# Side-chain replacements in a nanobody against a SnoaL-like protein

The site on this bacterial SnoaL-like domain-containing protein poses a problem of mixed chemistry. Its helices, strands and loops present mostly nonpolar side chains, interspersed with polar groups that are costly to bury without a partner. The binder is a 120-residue nanobody. All structures and binding effects described here are computed estimates that no experiment has tested.

Target sequence: MSTEQLMQRFAAALETDISILKELCSENCKLWHSNDNVWMEQRPALEAFMVAQQAGMIPKFDEVRTMATANGFLAQTSLTMPKIGKIHALQLMTVKDGRISSIEEYIGPEMDLAARLAEA

Starting nanobody sequence: QVQLQESGGGLVQPGGSLRLSCAASGSSYIIYLMGWYRQAPGKQREQVATITILGITNYADSVKGRFTISRDNAKNTVYLQMNSLKPEDTAVYYCNAKTLFFLFLLEESWGQGTQVTVSS

Predicted starting complex, target first:
């Protein structure tokens, strides 16, 4: 599958049916998060997302953009979550043999940094 | 993180019944899976029953037909109705919750456990 096709299907899956990622990702796809700097298997997280999406718990995205990179593609995703507020994230996908082999996820909650520092 | 508080354990005669409860509290986005595990002295911890946020259940063969797991999503509380209790059900019962934050961030939390003793 071409990177352009992967980008288009990835963006669609987020909003409609995340189970499509079973086709787009390799079985041993690895997943990393900026909050704890830990690598894990992607498939369990995908299964959790599938359950959450089917339950109607995934908010509609405010922004979904994709961009090709030298080794795959980048997704910029933004959504507004109840009580937590707006989150802006990046997912960096490495593509190998026409499939996503790894996802690095950077999670950035929107915050008023000046107000946060005044609380300290 | 999610804090789990179990209740409902105790001493009961063979053939008796108990109902365990586990309430989840704390900052979490989606508790997509809750369940009960148990550990008898000298044995490995084993899954007893799980339930997804969609109400899909899974039971260990040893408890199927005797135990019923249920969930109140509004209270983030899981229940285990244990009927027809046998001495081999004697164990510490642990609540477990698996959470999804944002797209793919998974976390897992355990309760402190509640003792169930089935004896004459």
């Amino acid at each position: 599958m071409s990177t352009e096709q992967l980008m288009q299907r990835f963006a669609a899956a987020l909003e409609t049916d995340i189970s499509i990622l079973k086709e787009l990702c390799s079985e041993n796809c690895k997943l990393w998060h900026s909050n704890d700097n830990v690598w894990m298997e992607q498939r369990p997280a995908l299964e959790a997302f599938m359950v959450a999406q089917q339950a109607g718990m995934i908010p509609k995205f405010d922004e979904v953009r994709t961009m090709a990179t030298a080794n795959g593609f980048l997704a910029q995703t933004s959504l507004t979550m109840p009580k937590i507020g707006k989150i802006h994230a990046l997912q960096l996908m490495t593509v190998k043999d026409g499939r996503i082999s790894s996802i690095e996820e950077y999670i950035g909650p929107e915050m008023d940094l000046a107000a946060r520092l005044a609380e300290a | 993180q999610v804090q789990l508080q179990e209740s409902g354990g105790g001493l009961v005669q063979p053939g008796g019944s108990l109902r365990l409860s586990c309430a989840a509290s704390g900052s979490s986005y989606i508790i997509y899976l809750m369940g009960w595990y148990r550990q008898a002295p000298g044995k490995q911890r084993e899954q007893v029953a799980t339930i997804t946020i969609l109400g899909i259940t899974n039971y260990a063969d040893s408890v199927k037909g005797r135990f019923t797991i249920s969930r109140d999503n509004a209270k983030n509380t899981v229940y285990l109705q244990m009927n027809s209790l046998k001495p081999e059900d004697t164990a510490v019962y642990y609540c477990n919750a698996k959470t999804l934050f944002f797209l793919f961030l998974l976390e897992e939390s355990w309760g402190q456990g509640t003792q169930v003793t089935v004896s004459s």

Numbering is sequential along each chain and follows no antibody scheme. Every replacement is in the nanobody, and each variant is built from and compared with the best design so far, the incumbent.

Variant 1. Leu54Thr alters a CDR2 leucine that rests on the target's helical Val51, Gln54 and Ala55. Engagement with the target is predicted to fade, and the starting design remains the incumbent. Threonine retains only Ala55, probably because its short, partly polar side chain covers less of the helix.

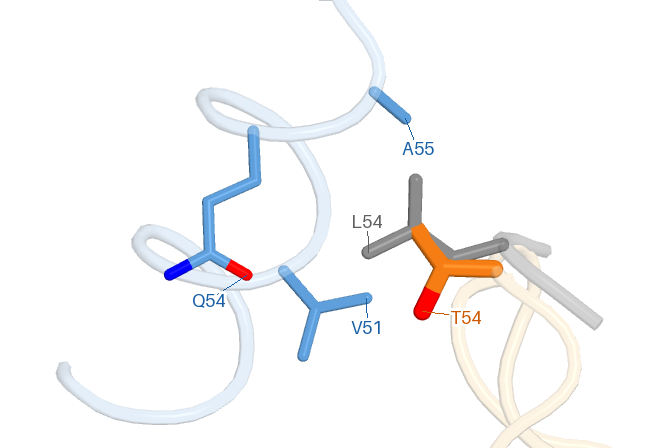
Leu54Thr near target Val51, Gln54 and Ala55, with the old side chain in gray, the new one in orange and target residues in blue. Dashes in these pictures mark polar contacts in a single prediction; the text goes by what most predictions agree on, which may be fewer bonds.

Variant 2. Leu100Ile, Phe101Leu and Phe102Ser change consecutive CDR3 residues. On the target, the first touches Ala48 and Phe49, the second Ile84 and Ile87, and the third Leu79, Ile87, Ala89 and Glu105. The model indicates severely impaired binding, and the set is dropped. Ile100 keeps the same partners, Leu101 only grazes the target, and Ser102 holds just Ile87. Lost nonpolar packing at 102 is a plausible cause, though no replacement is isolated.

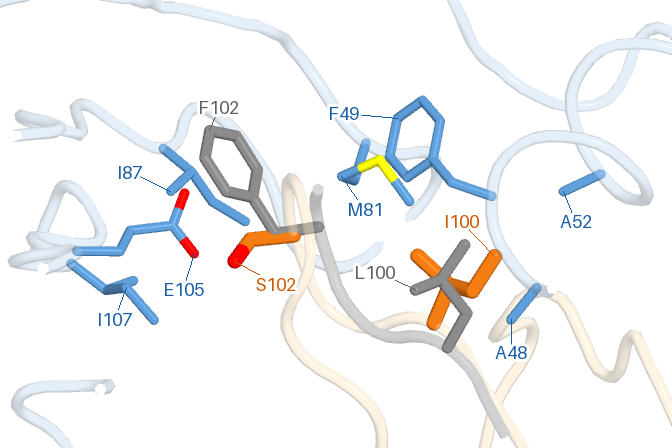
Phe102Ser and Leu100Ile with target Ala48, Phe49, Ile87 and Glu105.

Variant 3. Tyr32Phe, Thr52Arg and Phe101Tyr affect all three CDRs. Tyr32 lies against target Ala48, Thr52 brushes Val51, and Phe101 meets Ile84 and Ile87. This variant is predicted to bind far less tightly than the incumbent and is discarded. Modeling yields no reliable bound arrangement, so contacts cannot identify the cause.

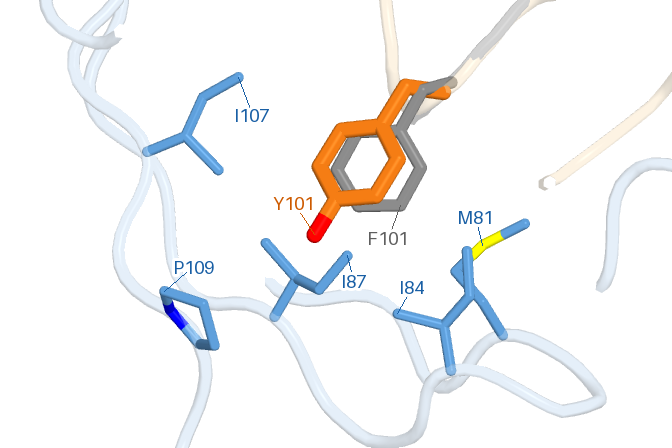
Phe101Tyr with target Met81, Ile84 and Ile87.

Variant 4. Tyr29Leu, Leu54Phe and Leu105Lys are combined. Tyr29 has no persistent partner, and Leu54 covers the target helix at Val51, Gln54 and Ala55. Leu105 lies against target His33, Asn35 and Ile107, with a backbone hydrogen bond to His33. Binding is expected to weaken greatly, so the incumbent stays. The complex again cannot be placed with confidence; burying lysine's charge could be costly, but that is conjecture.

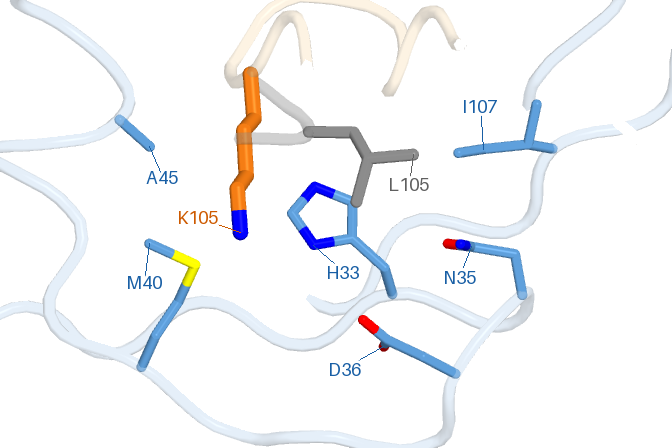
Leu105Lys with target His33, Asn35, Asp36 and Ile107.

Variant 5. Phe101Leu, by itself, replaces the CDR3 ring that contacts target Ile84 and Ile87. Affinity is estimated to be higher than the incumbent's, and the replacement is carried forward. Leu101 only skims target Met81 and Ile84, but its neighbors shift: Phe102 gains target Ile107 and Phe104 gains Glu105, while Leu100 and Leu103 lose some packing. A smaller side chain may let the loop settle differently. The result also suggests that Phe101Leu is not the liability in variant 2.

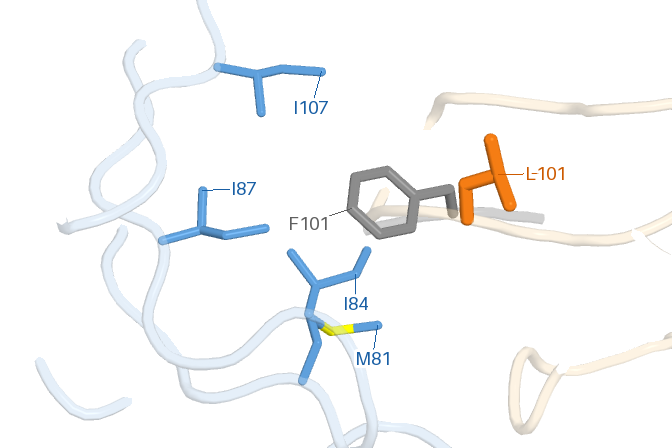
Phe101Leu with target Met81, Ile84, Ile87 and Ile107.

Variant 6. Thr52Asn changes a CDR2 residue in marginal contact with target Val51. Predicted engagement remains about steady, and the incumbent is retained. Asparagine sits more fully against Val51, but a polar amide probably gains little from a hydrocarbon partner.

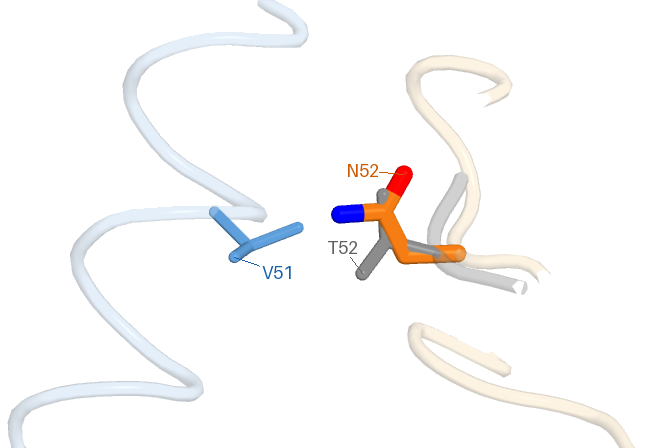
Thr52Asn beside target Val51.

Variant 7. Phe104Val and Leu105Asn alter adjacent CDR3 residues. Phe104 contacts target Leu21, Leu31, Ala45, Phe49 and Glu105, and Leu105 contacts His33, Asn35 and Ile107. The model gives sharply impaired binding, and neither is kept. Val104 preserves the backbone hydrogen bond to target His33 but packs only against Leu31. Asn105 forms a hydrogen bond with target Asn35 and loses Ile107. The new bond apparently cannot repay the lost hydrophobic burial.

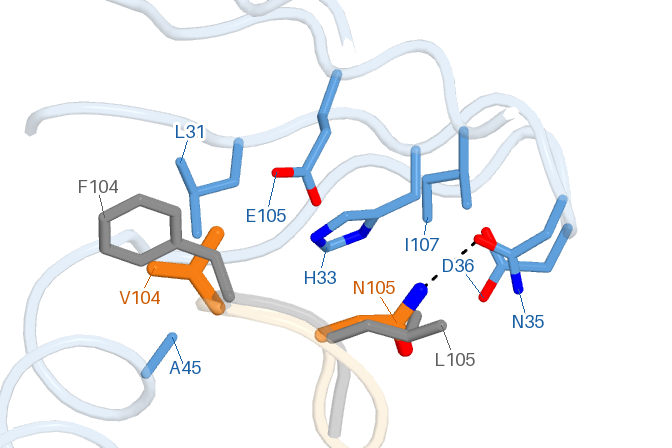
Phe104Val and Leu105Asn with target Leu31, His33, Asn35 and Ile107.

Variant 8. Leu103Ser and Leu105Gln introduce polar groups into CDR3. Leu103 sits against target Phe49, Phe61 and Leu79, and Leu105 against His33, Asn35 and Ile107. This variant is predicted to bind less tightly than the incumbent and is not adopted. Ser103 leaves its nonpolar partners and hydrogen-bonds to target Glu105 and, through its backbone, to His33, a bond that Phe104 loses. Gln105 bonds to target Asn35 and Asp36 but gives up Ile107. Such bonds must displace water, so they probably return less than the leucines' packing.

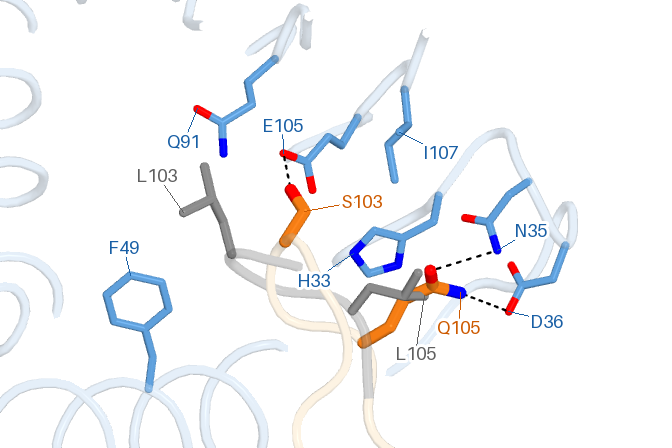
Leu103Ser and Leu105Gln with target His33, Asn35, Asp36 and Glu105.

Variant 9. Tyr29Gly removes a CDR1 ring that now rests on target Ile84, and Ile53Leu reshapes a CDR2 residue in light contact with Val51, Ala55 and Met57. Binding is expected to strengthen, and both enter the incumbent. Gly29 merely brushes target Pro82 and Ile84, Leu53 settles on Ala55, and the nanobody's Tyr32 gains target Val51. A closer fit to the helix may be responsible, but the two contributions cannot be separated.

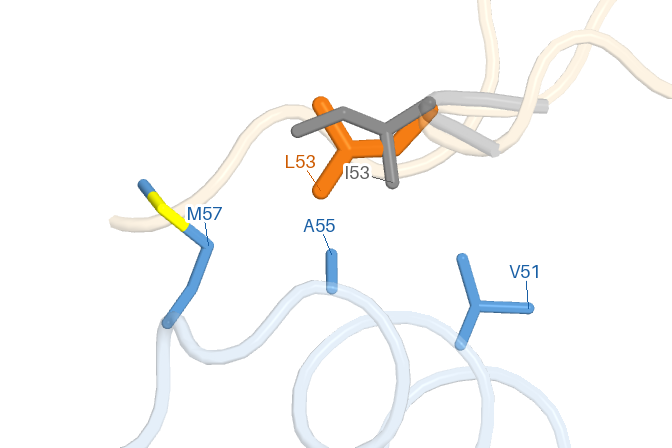
Ile53Leu with target Val51, Ala55 and Met57.

Variant 10. Leu53Tyr, Leu100Phe and Leu103Tyr substitute aromatic rings for leucines. On the target, Leu53 touches Ala55, Leu100 touches Ala48, and Leu103 touches Phe49, Phe61, Thr77 and Leu79. Estimated affinity falls far below that of the incumbent, which stands. Tyr53 stays on Ala55, Phe100 extends to Phe49, Ala52 and Ile58, and Tyr103 hydrogen-bonds to Thr77 and reaches Ile87 and Ala89. Meanwhile the nanobody's Phe102 loses target Leu79 and Ala89, and Leu54 loses Val51. The added bulk may crowd neighbors out of position.

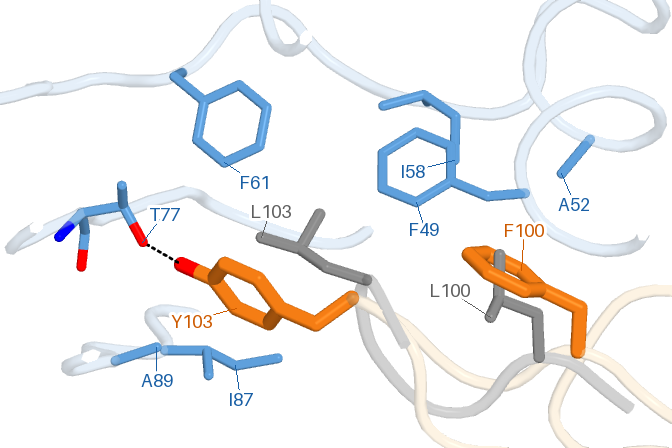
Leu103Tyr and Leu100Phe with target Phe49, Ile58, Phe61 and Thr77.

Variant 11. Ile30Glu replaces a CDR1 residue lying against target Ala52 and Met57. Engagement is predicted to fade steeply, and isoleucine is retained. Glutamate keeps Met57 but loses Ala52. The likely penalty is a carboxylate partly stripped of water on a nonpolar patch, with no compensating charge among its contacts.

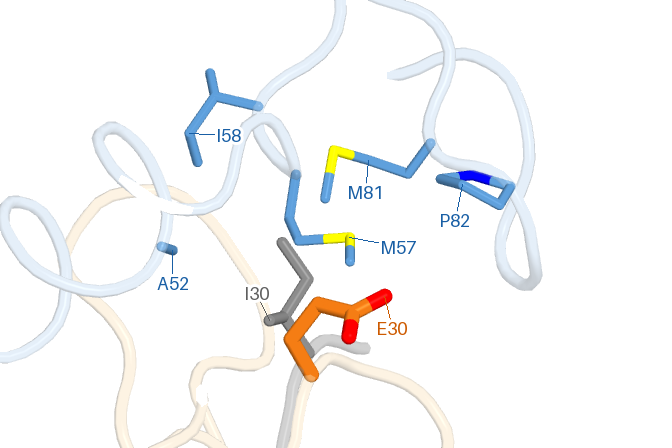
Ile30Glu with target Ala52, Met57, Ile58 and Met81.

Variant 12. Gly29Tyr and Leu101Phe restore starting residues and are joined by Leu105Ser. Gly29 skims target Pro82 and Ile84, Leu101 rests on Ile84, and Leu105 meets His33, Asn35 and Ile107. Modeled binding is heavily impaired, and the incumbent is unchanged. Tyr29 regains Ile84, while Phe101 makes only glancing contacts. Ser105 hydrogen-bonds to target His33 and Glu105 but loses Asn35 and Ile107. Both the reversions and the lost leucine packing may contribute.

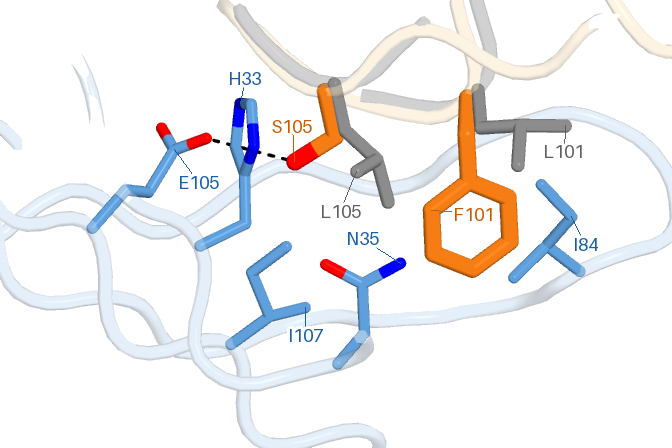
Leu105Ser and Leu101Phe with target His33, Ile84, Glu105 and Ile107.

Variant 13. Ser27Ala, Gly29Gln and Leu103Met are made together. Ser27 grazes target Lys83, Gly29 grazes Pro82 and Ile84, and Leu103 contacts Phe49, Phe61, Thr77 and Leu79. The variant is predicted to bind about as tightly as the incumbent, which it does not displace. Ala27 remains peripheral and Gln29 finds no lasting partner. Met103 keeps target Phe49 and Phe61 and reaches Leu14 and Gln91, suggesting that a flexible nonpolar chain can stand in for leucine.

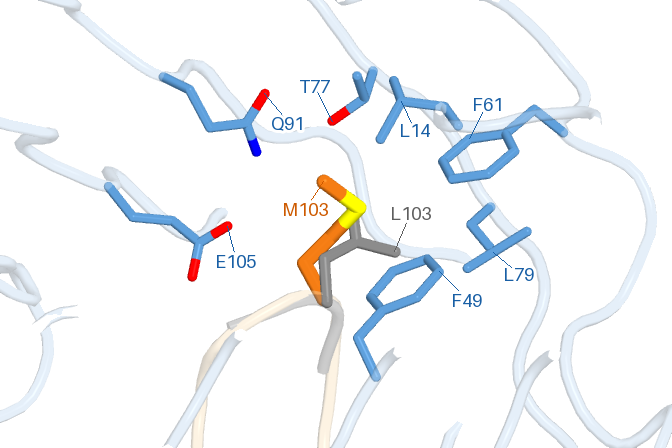
Leu103Met with target Leu14, Phe49, Phe61 and Gln91.

Variant 14. Gly26Gln, Ile30Met and Leu54Ile alter CDR1 and CDR2. Gly26 has no regular partner, Ile30 touches target Ala52 and Met57, and Leu54 spans Val51, Gln54 and Ala55. Binding is expected to be much weaker, and the set is rejected. Gln26 brushes target Lys83, Met30 adds Ile58, and Ile54 loses Val51. That loss echoes variant 1, but these modest contact changes do not explain so large an effect.

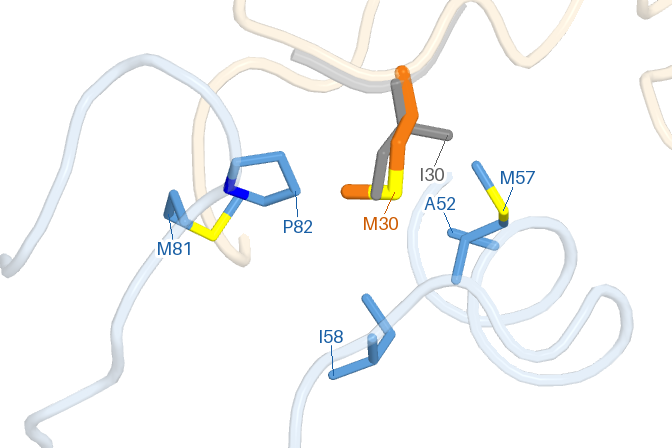
Ile30Met with target Ala52, Met57 and Ile58.

Variant 15. Thr52Asn, Leu100Ile and Phe102Pro are combined. Thr52 grazes target Val51, Leu100 touches Ala48, and Phe102 spreads over Leu79, Met81, Ile87, Ala89, Glu105 and Ile107. Affinity is estimated to exceed the incumbent's, and all three are carried forward. Asn52 meets target Val51, Ile100 adds Phe49, and Pro102 sits against Ile58, Leu79 and Met81. The nanobody's Leu101 gains target Met81 and Ile87. Proline may brace the loop while remaining nonpolar, unlike the serine of variant 2. Thr52Asn alone is roughly neutral in variant 6, which points to the CDR3 pair without distinguishing between them.

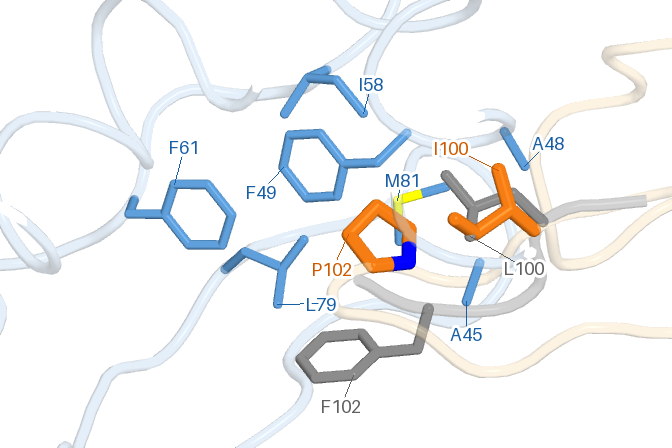
Phe102Pro and Leu100Ile with target Ala48, Phe49, Ile58, Leu79 and Met81.

Variant 16. Tyr32Leu, Phe104Ala and Leu106Phe redistribute aromatic bulk. Tyr32 touches target Ala48, and Leu106 covers Met40, Pro44 and Ala45. Phe104 nests among target Leu21, Leu31, Ala45, Leu46 and Phe49, with backbone hydrogen bonds to His33 and Glu105. Predicted engagement drops drastically, and the incumbent stays. No dependable model of the complex emerges. Vacating the space filled by Phe104 is a plausible cause, consistent with variant 7 but isolated in neither.

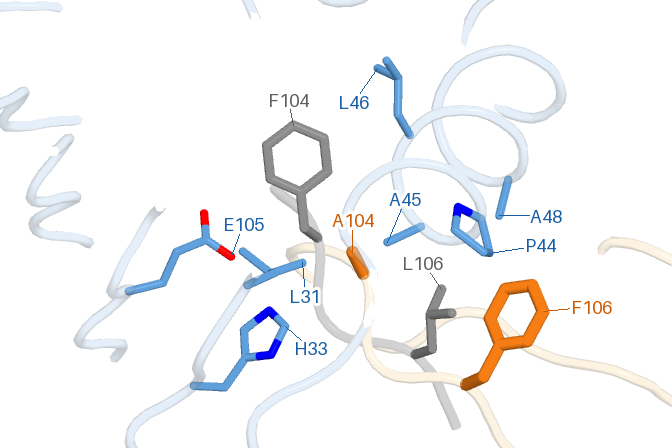
Phe104Ala and Leu106Phe with target Leu31, Pro44, Ala45 and Leu46.

Variant 17. Ser28Thr, Gly29Ala and Leu54Phe each enlarge a residue. Ser28 contacts target Ile84, Gly29 skims Met81, and Leu54 covers Val51, Gln54 and Ala55. The model indicates impaired binding, and none is adopted. Each new residue keeps its predecessor's partners, and CDR3 gains some contacts, but the nanobody's Asn52 loses target Val51 and Leu53 loses Ala52. The larger ring may push these neighbors away from the helix, although the CDR1 replacements could also contribute.

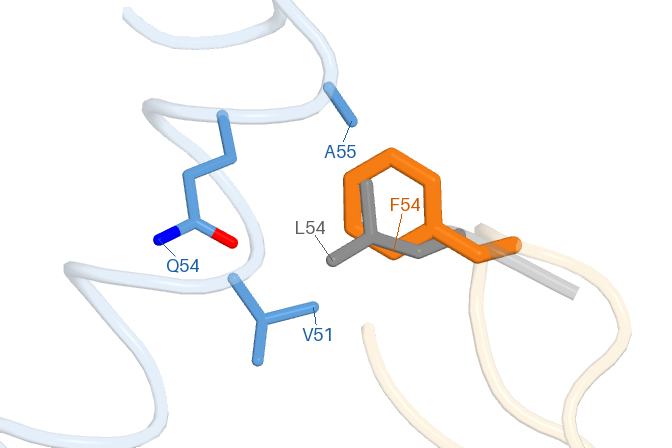
Leu54Phe with target Val51, Gln54 and Ala55.

The best design overall is variant 15, which carries Tyr29Gly, Thr52Asn, Ile53Leu, Leu100Ile, Phe101Leu and Phe102Pro. Its interface is modeled with confidence, and it is predicted to bind far better than the starting nanobody.

Final nanobody sequence: QVQLQESGGGLVQPGGSLRLSCAASGSSGIIYLMGWYRQAPGKQREQVATINLLGITNYADSVKGRFTISRDNAKNTVYLQMNSLKPEDTAVYYCNAKTILPLFLLEESWGQGTQVTVSS

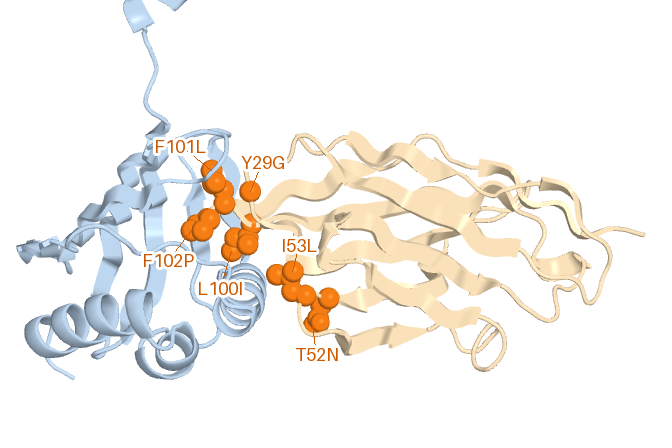
The whole final complex, with the target in pale blue, the nanobody in pale orange and side chains that differ from the start as orange spheres.

For this target, the predictions favor a nonpolar CDR3 spanning positions 100 to 106. Phe104 supplies a large ring near target Leu21, Leu31 and Phe49, and the backbone at 104 and 105 hydrogen-bonds to target His33. Position 103 suits leucine or apparently methionine, and leucines at 105 and 106 cover target Ile107 and Met40, respectively. Ile100, Leu101 and Pro102 form a favored compact combination, with the preference for leucine over phenylalanine at 101 shown in isolation. Outside CDR3, the models favor isoleucine at 30 against target Ala52 and Met57, and leucines at 53 and 54 along the helix bearing Val51 and Ala55. Position 29 appears not to need a large side chain.

The predictions argue against glutamate at 30 and threonine at 54. With less certainty, because the replacements come in groups, they also disfavor shrinking Phe104, placing polar side chains at 102, 103 or 105, and adding aromatic bulk at 53, 54, 100 or 103. Well-fitted nonpolar packing is generally favored over additional side-chain hydrogen bonds or sheer size.